# Reshaping a minibinder against a Pseudomonas virulence-domain protein

The target was a bacterial virulence domain-containing protein from Pseudomonas. Its binding site combined helices bearing leucine, valine and tryptophan with loops rich in glycine, aromatic and charged residues.

Target sequence: MLNNELRKLLVGGDKAAGGLQIPVVEVPAGQAKDTVTLFLSGDGGWRDLDRDVAGEMAKIGYPVVGIDTLRYYWQHKSPEQSALDLAELMQHYRQKWGTKRFILTGYSFGADVLPAIYNRLEASEQQRVDAIILLAFARTGSFEIEVEGWLGNAGKEAATGPEMAKLPPEKVVCIFGEEEIDESGCTDKTAVGEAIKLPGGHHFDENYPKLAQRLVDVIEKRQAKDAAAQE

The starting design, a three-helix minibinder of 82 residues: MTLAEILERVLETILNGGGNGEDYEALVDEVFDELEENYMEKYDELRKNGRLRYSRRDVRDMFRYMREYVKEVLEEVLEELQ

Structure prediction before any mutation:
């Protein structure tokens, strides 16, 4: 009872830009392309690899909208609710920035939830997504931040593989660190799409300008393929 | 322990103990000091036995970020209860 009343009070306590359900950090670029990357953070919030890579992407003309998963998932959000909220966010930027194409990128926790979210988007939203980039993707995940989970690696609510297996392979790029090859969801038998191994572990080699350029290359490759296929 | 459970614990103490919200930052700090100390002890034990996905510095930074976020949320909630 008290828990339910507290949750009701907190529903409006963390307002994102424009009254959205998802707390965001806008990382605009100068003359931006028609494409926006929606970047789901790790469970430490918008403060690490996600922030730094997004900043570098924006510097080279690729705007990013960061999704702070710590602030969003401080209480449980079902995959279904997560997909509804992401669709609202996509509609918001179609209106606010005129965005035509989306890239969905997740780091760590954000990668772990992303396949389930994508699979629950309506077909019209899915058609606007050119790539799904999973950074440091694990084999299990959760739809709620638990502080104890940092000691036990990935969240344990659900396996990621069943959702990963349903993703459209031509859109998927799964990037993992060499030190995580035996634990990565990118190397699991359920994985689809392109797998890219990079040096290092959960933060790769921490060369975030280089990682940002790699993500831009992935995006451009996918968009070039889409243009050719439509012709 | 979830962030929601931490927030519930602090808010209940404020509402039941007769506090008016001005001491909430100290309560948050007290809860997070204990939580962080317990976690860093477990972290250091696990690190001796293997690779962890986050560095010690990363975990300290995560606790700092969460602590400040909880304070922001409580400030908004308590303002609405005034």
């Amino acid at each position: 009872m008290l828990n339910n009343e507290l949750r009701k009070l907190l529903v409006g306590g963390d307002k994102a830009a424009g009254g959205l359900q998802i707390p965001v950090v806008e990382v605009p670029a100068g003359q931006a392309k028609d494409t926006v990357t929606l970047f789901l953070s790790g469970d430490g919030g918008w403060r690490d690899l996600d922030r730094d890579v997004a900043g570098e992407m924006a510097k080279i003309g690729y705007p990013v909208v960061g999704i702070d998963t710590l602030r969003y998932y401080w209480q449980h959000k079902s995959p279904e609710q997560s997909a509804l909220d992401l669709a609202e966010l996509m509609q918001h930027y179609r209106q606010k920035w005129g965005t035509k194409r989306f890239i969905l990128t997740g780091y760590s926790f954000g990668a772990d939830v992303l396949p389930a979210i994508y699979n629950r988007l309506e077909a019209s939203e899915q058609q606007r997504v050119d790539a799904i980039i999973l950074l440091a993707f694990a084999r299990t995940g959760s739809f709620e931040i638990e502080v104890e989970g940092w000691l036990g690696n990935a969240g344990k609510e659900a396996a990621t593989g069943p959702e990963m297996a349903k993703l459209p392979p031509e859109k998927v790029v799964c990037i993992f660190g060499e030190e995580e090859i035996d634990e990565s969801g990118c190397t699991d038998k359920t994985a689809v799409g392109e797998a890219i191994k990079l040096p290092g572990g959960h933060h790769f080699d921490e060369n975030y300008p280089k990682l940002a350029q790699r993500l831009v290359d992935v995006i451009e490759k996918r968009q070039a393929k889409d243009a050719a296929a439509q012709e | 322990m979830t962030l929601a459970e931490i927030l519930e614990r602090v808010l209940e103490t404020i509402l039941n103990g007769g506090g008016n919200g001005e001491d909430y930052e100290a309560l948050v700090d007290e809860v997070f000091d204990e939580l962080e100390e317990n976690y860093m002890e477990k972290y250091d034990e696990l690190r001796k036995n293997g690779r962890l996905r986050y560095s010690r510095r990363d975990v300290r930074d995560m606790f700092r970020y969460m602590r400040e976020y909880v304070k922001e949320v409580l400030e908004e909630v308590l303002e609405e209860l005034q």

Every structure and binding effect described here was computed, and none was measured. Each round applied one or more swaps to the reference, meaning the best design up to that point.

## Round 1: L3Y

The L3Y variant's predicted binding paralleled that of the starting design. In the binder's first helix, Leu3 had rested against target Leu70 and Trp74. Tyrosine kept Trp74 and traded Leu70 for Gln75, while the binder shifted on the target. The larger ring apparently fitted without offering a net advantage, and leucine stayed.

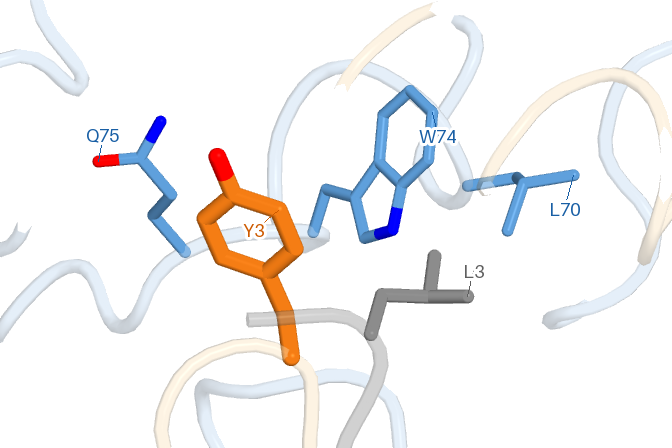
L3Y, with the old side chain in gray, the new one in orange, and target Leu70, Trp74 and Gln75 in blue. Only one of the repeated predictions is pictured each time, with dashes for its possible hydrogen bonds; the discussion ignores those that don't recur across predictions.

## Round 2: L3V

According to the prediction, the L3V variant bound better than the reference. Valine gave up target Leu70 but stayed against target Trp74, whose backbone now formed a hydrogen bond with that of binder Ala4. Farther away, binder Tyr54 gained contact with target Trp150 and lost its hydrogen bond to target Ser108.

A shorter side chain may have let the start of the helix settle more closely against the target. The L3V design became the reference.

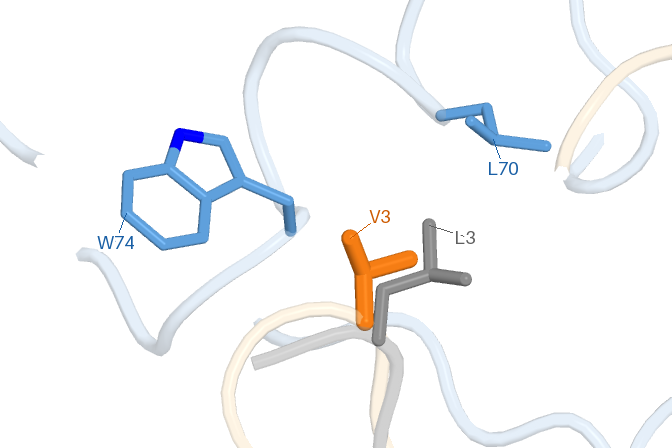
L3V beside target Leu70 and Trp74.

## Round 3: L7D

L7D was an affinity-reducing swap in the modelled complex. Binder Leu7 had lain against target Leu10 and Trp74, whereas aspartate touched target Leu2 and hydrogen-bonded to Trp74. The binder shifted, and its Ala4 lost its hold on that tryptophan.

Placing a charge among hydrophobic groups costs it favorable contact with water, and the new hydrogen bond probably did not repay that cost. Leucine was retained.

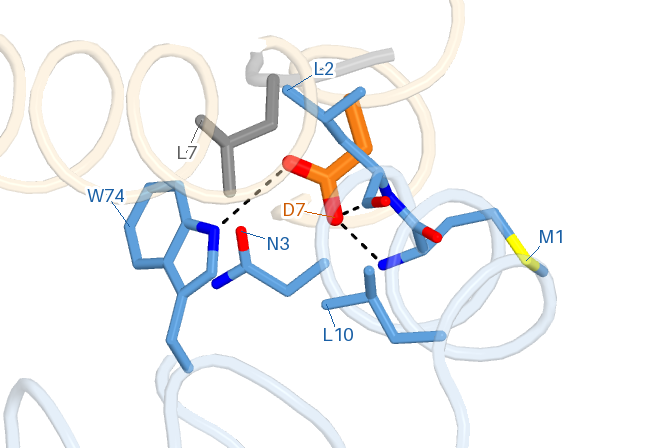
L7D among target Leu2, Asn3, Leu10 and Trp74.

## Round 4: V3L+L7Q+E76R

With V3L+L7Q+E76R in place, the binder was predicted to fall far short of the reference. Its restored Leu3 reached target Leu70, Trp74 and Ile145. Binder Gln7 kept leucine's partners and added a hydrogen bond to target Trp74, while binder Arg76 bonded to the backbone of target Gly13.

Against those gains, the backbone bond from binder Ala4 disappeared, as did the salt bridge between binder Asp61 and target Arg47. Undoing the valine swap plausibly contributed, but the blame could not be divided. All three swaps were discarded.

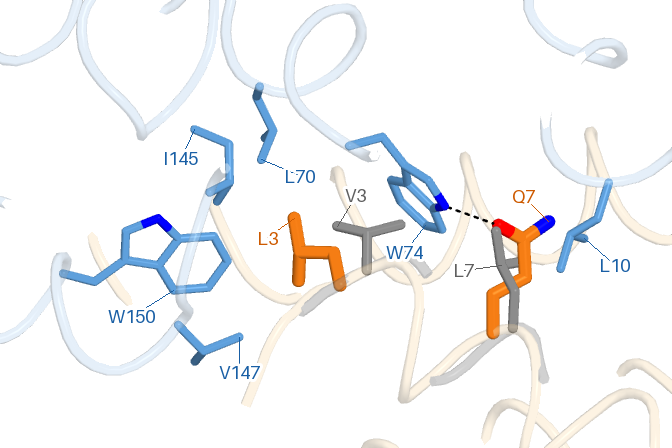
V3L and L7Q with target Leu10, Leu70, Trp74 and Ile145.

## Round 5: A4T+F63I+E76M

When A4T+F63I+E76M was introduced, predicted binding was essentially unchanged. Binder Thr4 still hydrogen-bonded to the backbone of target Trp74. In the binder's third helix, Ile63 kept target Trp150 but lost phenylalanine's contact with target Val147, and Met76 met target Asp14. Small gains and losses may have cancelled, and the reference stood.

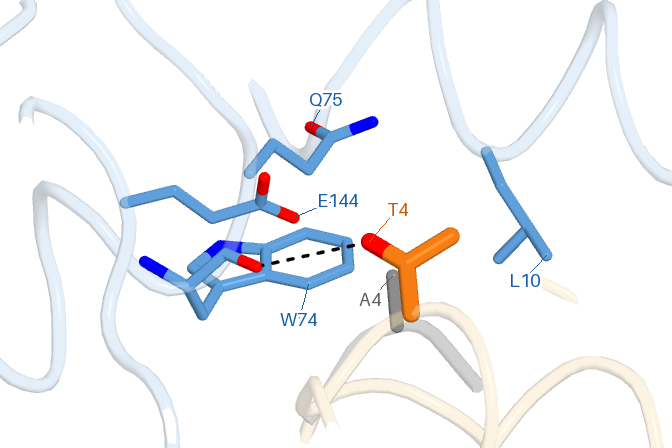
A4T near target Leu10, Trp74, Gln75 and Glu144.

## Round 6: L52I+Y54W+V73E

For L52I+Y54W+V73E, the computed verdict was strongly detrimental. In a binder loop, Tyr54 had hydrogen-bonded to target Asp43 and nestled against target Trp150, His202 and His203. Tryptophan lost Asp43 and His202, instead touching target Asp48 and bonding to the backbone of Trp150. Binder Ile52 met target Leu151, and binder Glu73 lay against target Trp74.

Either the bulkier ring or a carboxylate beside an aromatic surface could have been costly. None of the swaps was kept.

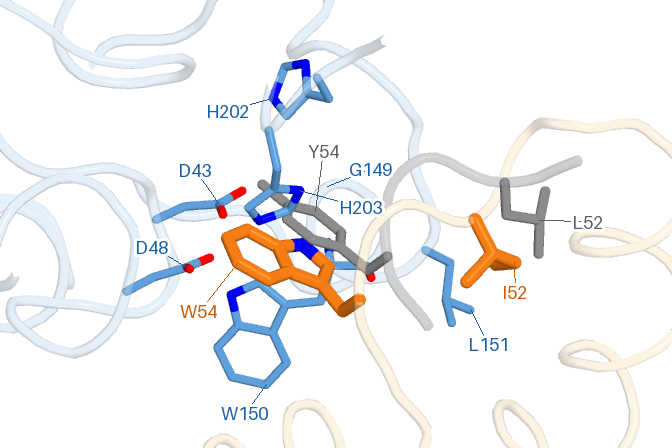
Y54W and L52I with target Asp43, Asp48, Trp150, Leu151, His202 and His203.

## Round 7: Y69F

The Y69F variant's modelled binding was on a par with the reference. Binder Tyr69 had hydrogen-bonded to target Asp14 and the backbone of target Arg71. Phenylalanine lost those bonds, kept the packing against target Leu70 and Arg71, and added target Trp74.

This suggested that the hydroxyl was dispensable as long as the ring remained. The reference kept its tyrosine.

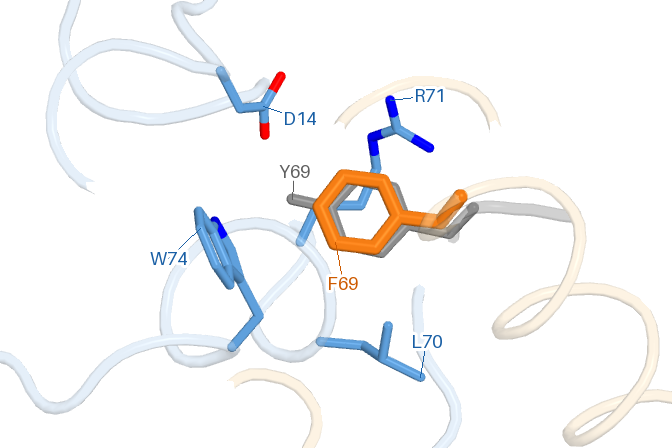
Y69F beside target Asp14, Leu70, Arg71 and Trp74.

## Round 8: A4L

The A4L variant was predicted to bind about as well as the reference. Binder Leu4 touched target Leu10 as well as Trp74, but lacked alanine's backbone hydrogen bond to the latter. Extra hydrophobic contact may have offset the missing bond, and the swap was not adopted.

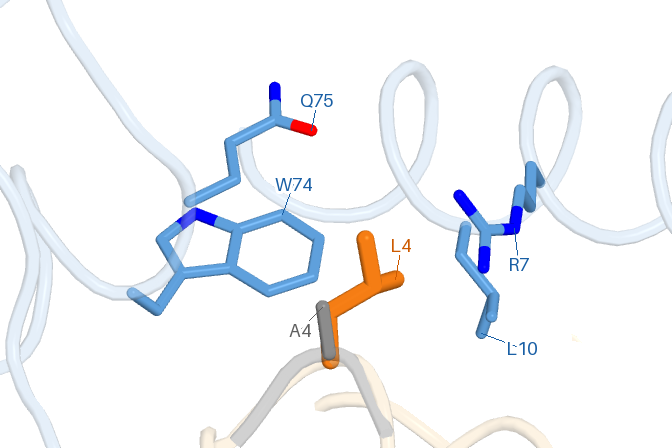
A4L near target Arg7, Leu10, Trp74 and Gln75.

## Round 9: A4R+E41R+R53P

In the modelled complex, A4R+E41R+R53P was an affinity-enhancing change. Binder Arg4 preserved the backbone bond and packing with target Trp74, and both touched and hydrogen-bonded to target Gln75, despite lying near the positive charge of target Arg7. Binder position 41 had no lasting contact before or after.

Binder Pro53 stayed against target Gly152 and His202 but lost arginine's bond to the Gly152 backbone. Nearby, binder Tyr54 switched its hydrogen bond from target Asp43 to Ser108, and binder Val59 met target Trp150. The reach of arginine or a loop stiffened by proline might explain the gain, though neither was tested alone. All three swaps entered the reference.

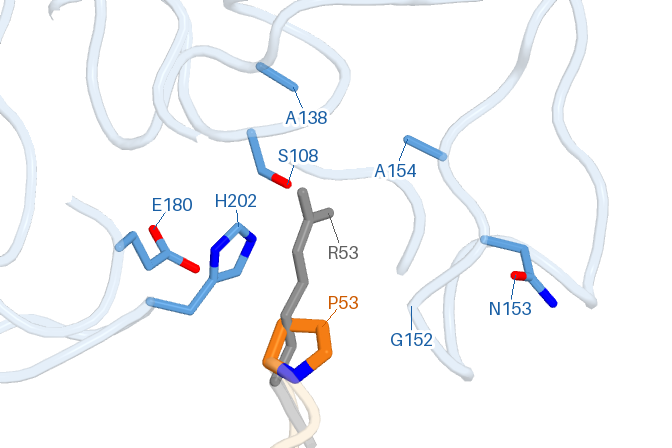
R53P with target Ser108, Gly152, Ala154 and His202.

## Round 10: Y39V+K42E+R51K

With Y39V+K42E+R51K in place, the binder was expected to match the reference. In its second helix, Tyr39 had covered target Val147, Glu148 and Leu151, with a hydrogen bond to Glu148. Valine reached only Leu151, which binder position 42 also continued to touch.

Binder Leu35 picked up target Val147, and binder Lys51 formed a salt bridge with target Glu179, possibly compensating. The reference was unchanged.

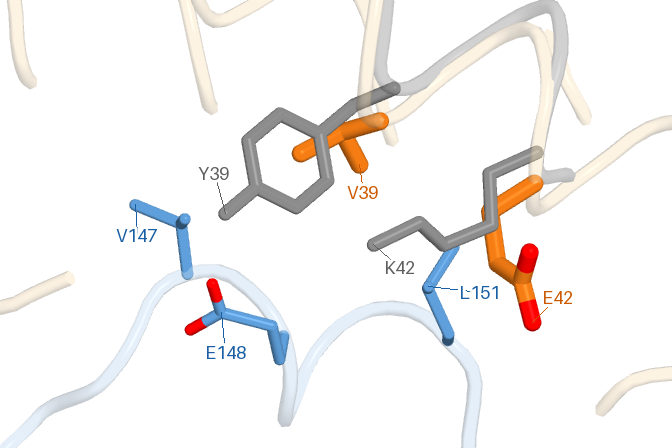
Y39V and K42E beside target Val147, Glu148 and Leu151.

## Round 11: Y54V+M62F+V77L

Introducing Y54V+M62F+V77L greatly weakened predicted binding. The variant could not be placed reliably on the target, so there were no new contacts to interpret.

In the reference, binder Tyr54 had engaged target Ser108, Trp150, His202 and His203. Binder Met62 had fitted against target Gly44 and Trp150, and binder Val77 against target Leu9 and Leu10. Removing the tyrosine ring or crowding either other position could have spoiled the fit. The swaps were dropped.

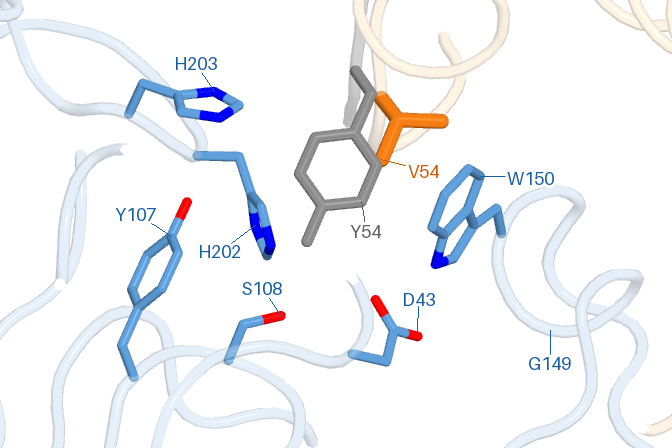
Y54V with target Asp43, Ser108, Trp150, His202 and His203.

## Round 12: E12M+K42R+E80P

For E12M+K42R+E80P, the predicted effect was detrimental. Binder Arg42 touched target Leu151 just as lysine had, and binder positions 12 and 80 made no persistent contact in either design. Binder Val3 lost target Ile145 while hydrogen bonds appeared elsewhere, so the contacts did not clearly explain the result.

Proline lacks the backbone NH that a helix uses and may have frayed the end of the third helix. The reference stood.

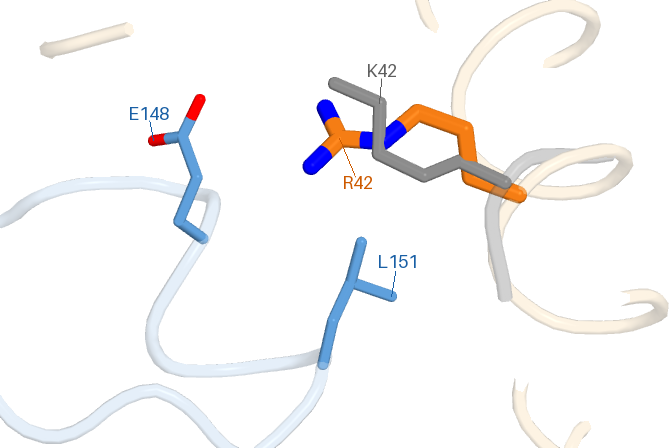
K42R near target Glu148 and Leu151.

## Round 13: L11E+Y39H+Y43S

The L11E+Y39H+Y43S variant underperformed the reference in computed binding. Binder Leu11 had touched target Leu6, whereas glutamate met target Leu2. Binder His39 kept target Leu151 but exchanged Val147 and Glu148 for Trp150, and binder Ser43 only grazed Leu151, where tyrosine had rested.

The binder shifted, and its Arg4 lost target Trp74. Thinning hydrophobic contacts on two helices at once probably loosened the fit, and the variant was set aside.

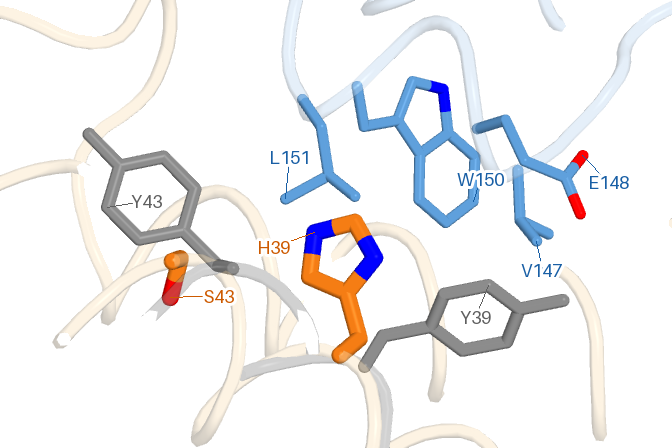
Y39H and Y43S with target Val147, Glu148, Trp150 and Leu151.

## Round 14: E8K+F63I+Y69D

According to the prediction, E8K+F63I+Y69D bound far worse than the reference. Binder Asp69 formed a salt bridge with target Arg71 and touched target Trp74, but lost the ring's packing against target Leu70 and Arg71. Binder Ile63 again lost target Val147, binder Lys8 found no regular partner, and binder Arg4 let go of Trp74.

Since F63I had been tolerated in round 5, albeit with different companions, losing the ring at position 69 was the likeliest cause. Nothing was carried forward.

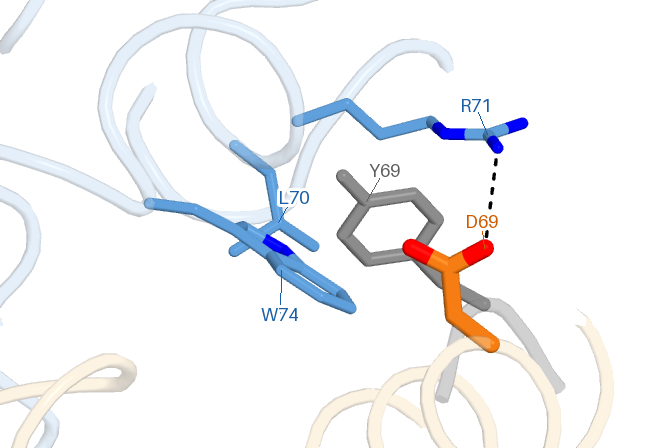
Y69D beside target Leu70, Arg71 and Trp74.

## Round 15: F63Y+E80R+L81F

F63Y+E80R+L81F sharply reduced modelled affinity. Binder Tyr63 retained phenylalanine's contacts with target Val147 and Trp150, binder Arg80 brushed target Leu9, and binder Phe81 reached target Leu2. Binder Arg4 lost target Gln75 and its backbone bond with target Trp74.

A hydroxyl in hydrophobic surroundings may have been costly, or the new ring near the binder's end may have disturbed the fit. The contacts did not settle which, and the swaps were rejected.

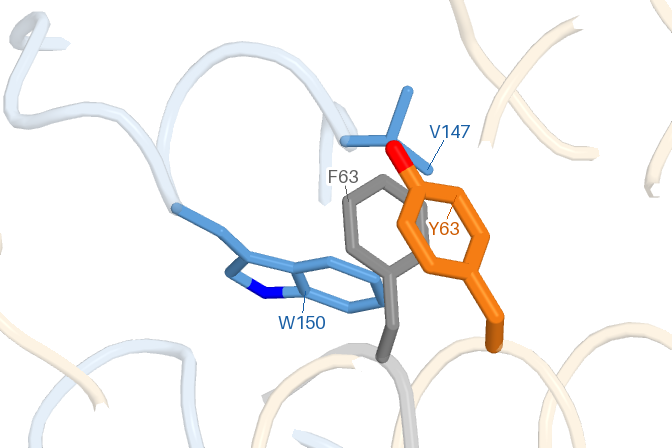
F63Y against target Val147 and Trp150.

## Round 16: R51K

With R51K alone, the binder matched the reference in predicted binding. Its Arg51 had leaned against target Glu179, and lysine turned that contact into a salt bridge. Ion pairs between loops often gain little because water competes for both charges, which may have applied here. Arginine stayed.

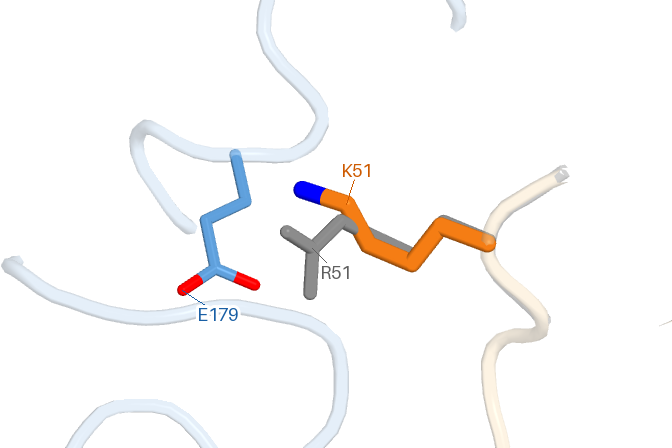
R51K beside target Glu179.

## The resulting design and what the predictions favored

The best design came from round 9. It carried L3V+A4R+E41R+R53P and was predicted to bind far better than the starting design, with a confidently modelled interface.

Final sequence: MTVREILERVLETILNGGGNGEDYEALVDEVFDELEENYMRKYDELRKNGRLPYSRRDVRDMFRYMREYVKEVLEEVLEELQ

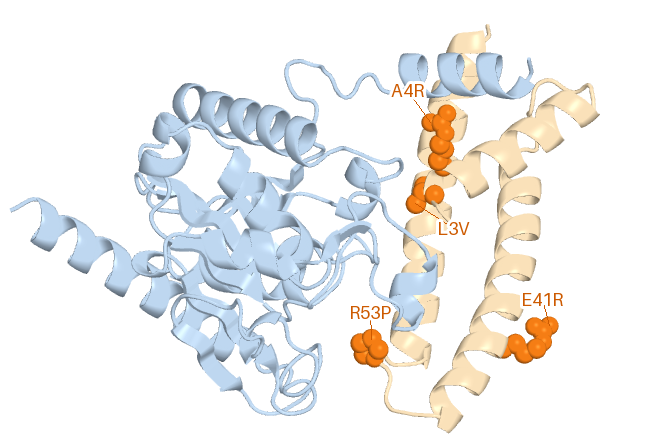
The final complex, with the target in pale blue, the binder in pale orange and the side chains that differ from the start as orange spheres.

Around target Trp74, the predictions favored a compact valine at binder position 3 and a hydrophobic leucine at position 7. Binder Arg4, reaching target Gln75, was favored as part of a set with Arg41 and Pro53.

Around target Val147, Trp150 and Leu151, the favored binder presented hydrophobic and aromatic side chains: Tyr39, Tyr43, Val59, Met62, Phe63 and Met66. Smaller nonpolar residues at positions 39 and 63 were tolerated in some combinations. Binder Tyr54 linked this patch to target His202 and His203, and both variants that replaced it fared far worse, though each carried other swaps.

Beside target Leu70 and Arg71, either tyrosine or phenylalanine served at binder position 69. Binder Tyr65 bonded to target Asp68, and binder Asp61 and Glu72 paired with target Arg47 and Arg71 respectively, but these positions were never varied.

The predictions argued against aspartate at binder position 7 and, less directly, against polar replacements at hydrophobic contacts or proline within a helix. They favored preserving the hydrophobic fit, since a new hydrogen bond or salt bridge alone did not assure stronger predicted binding.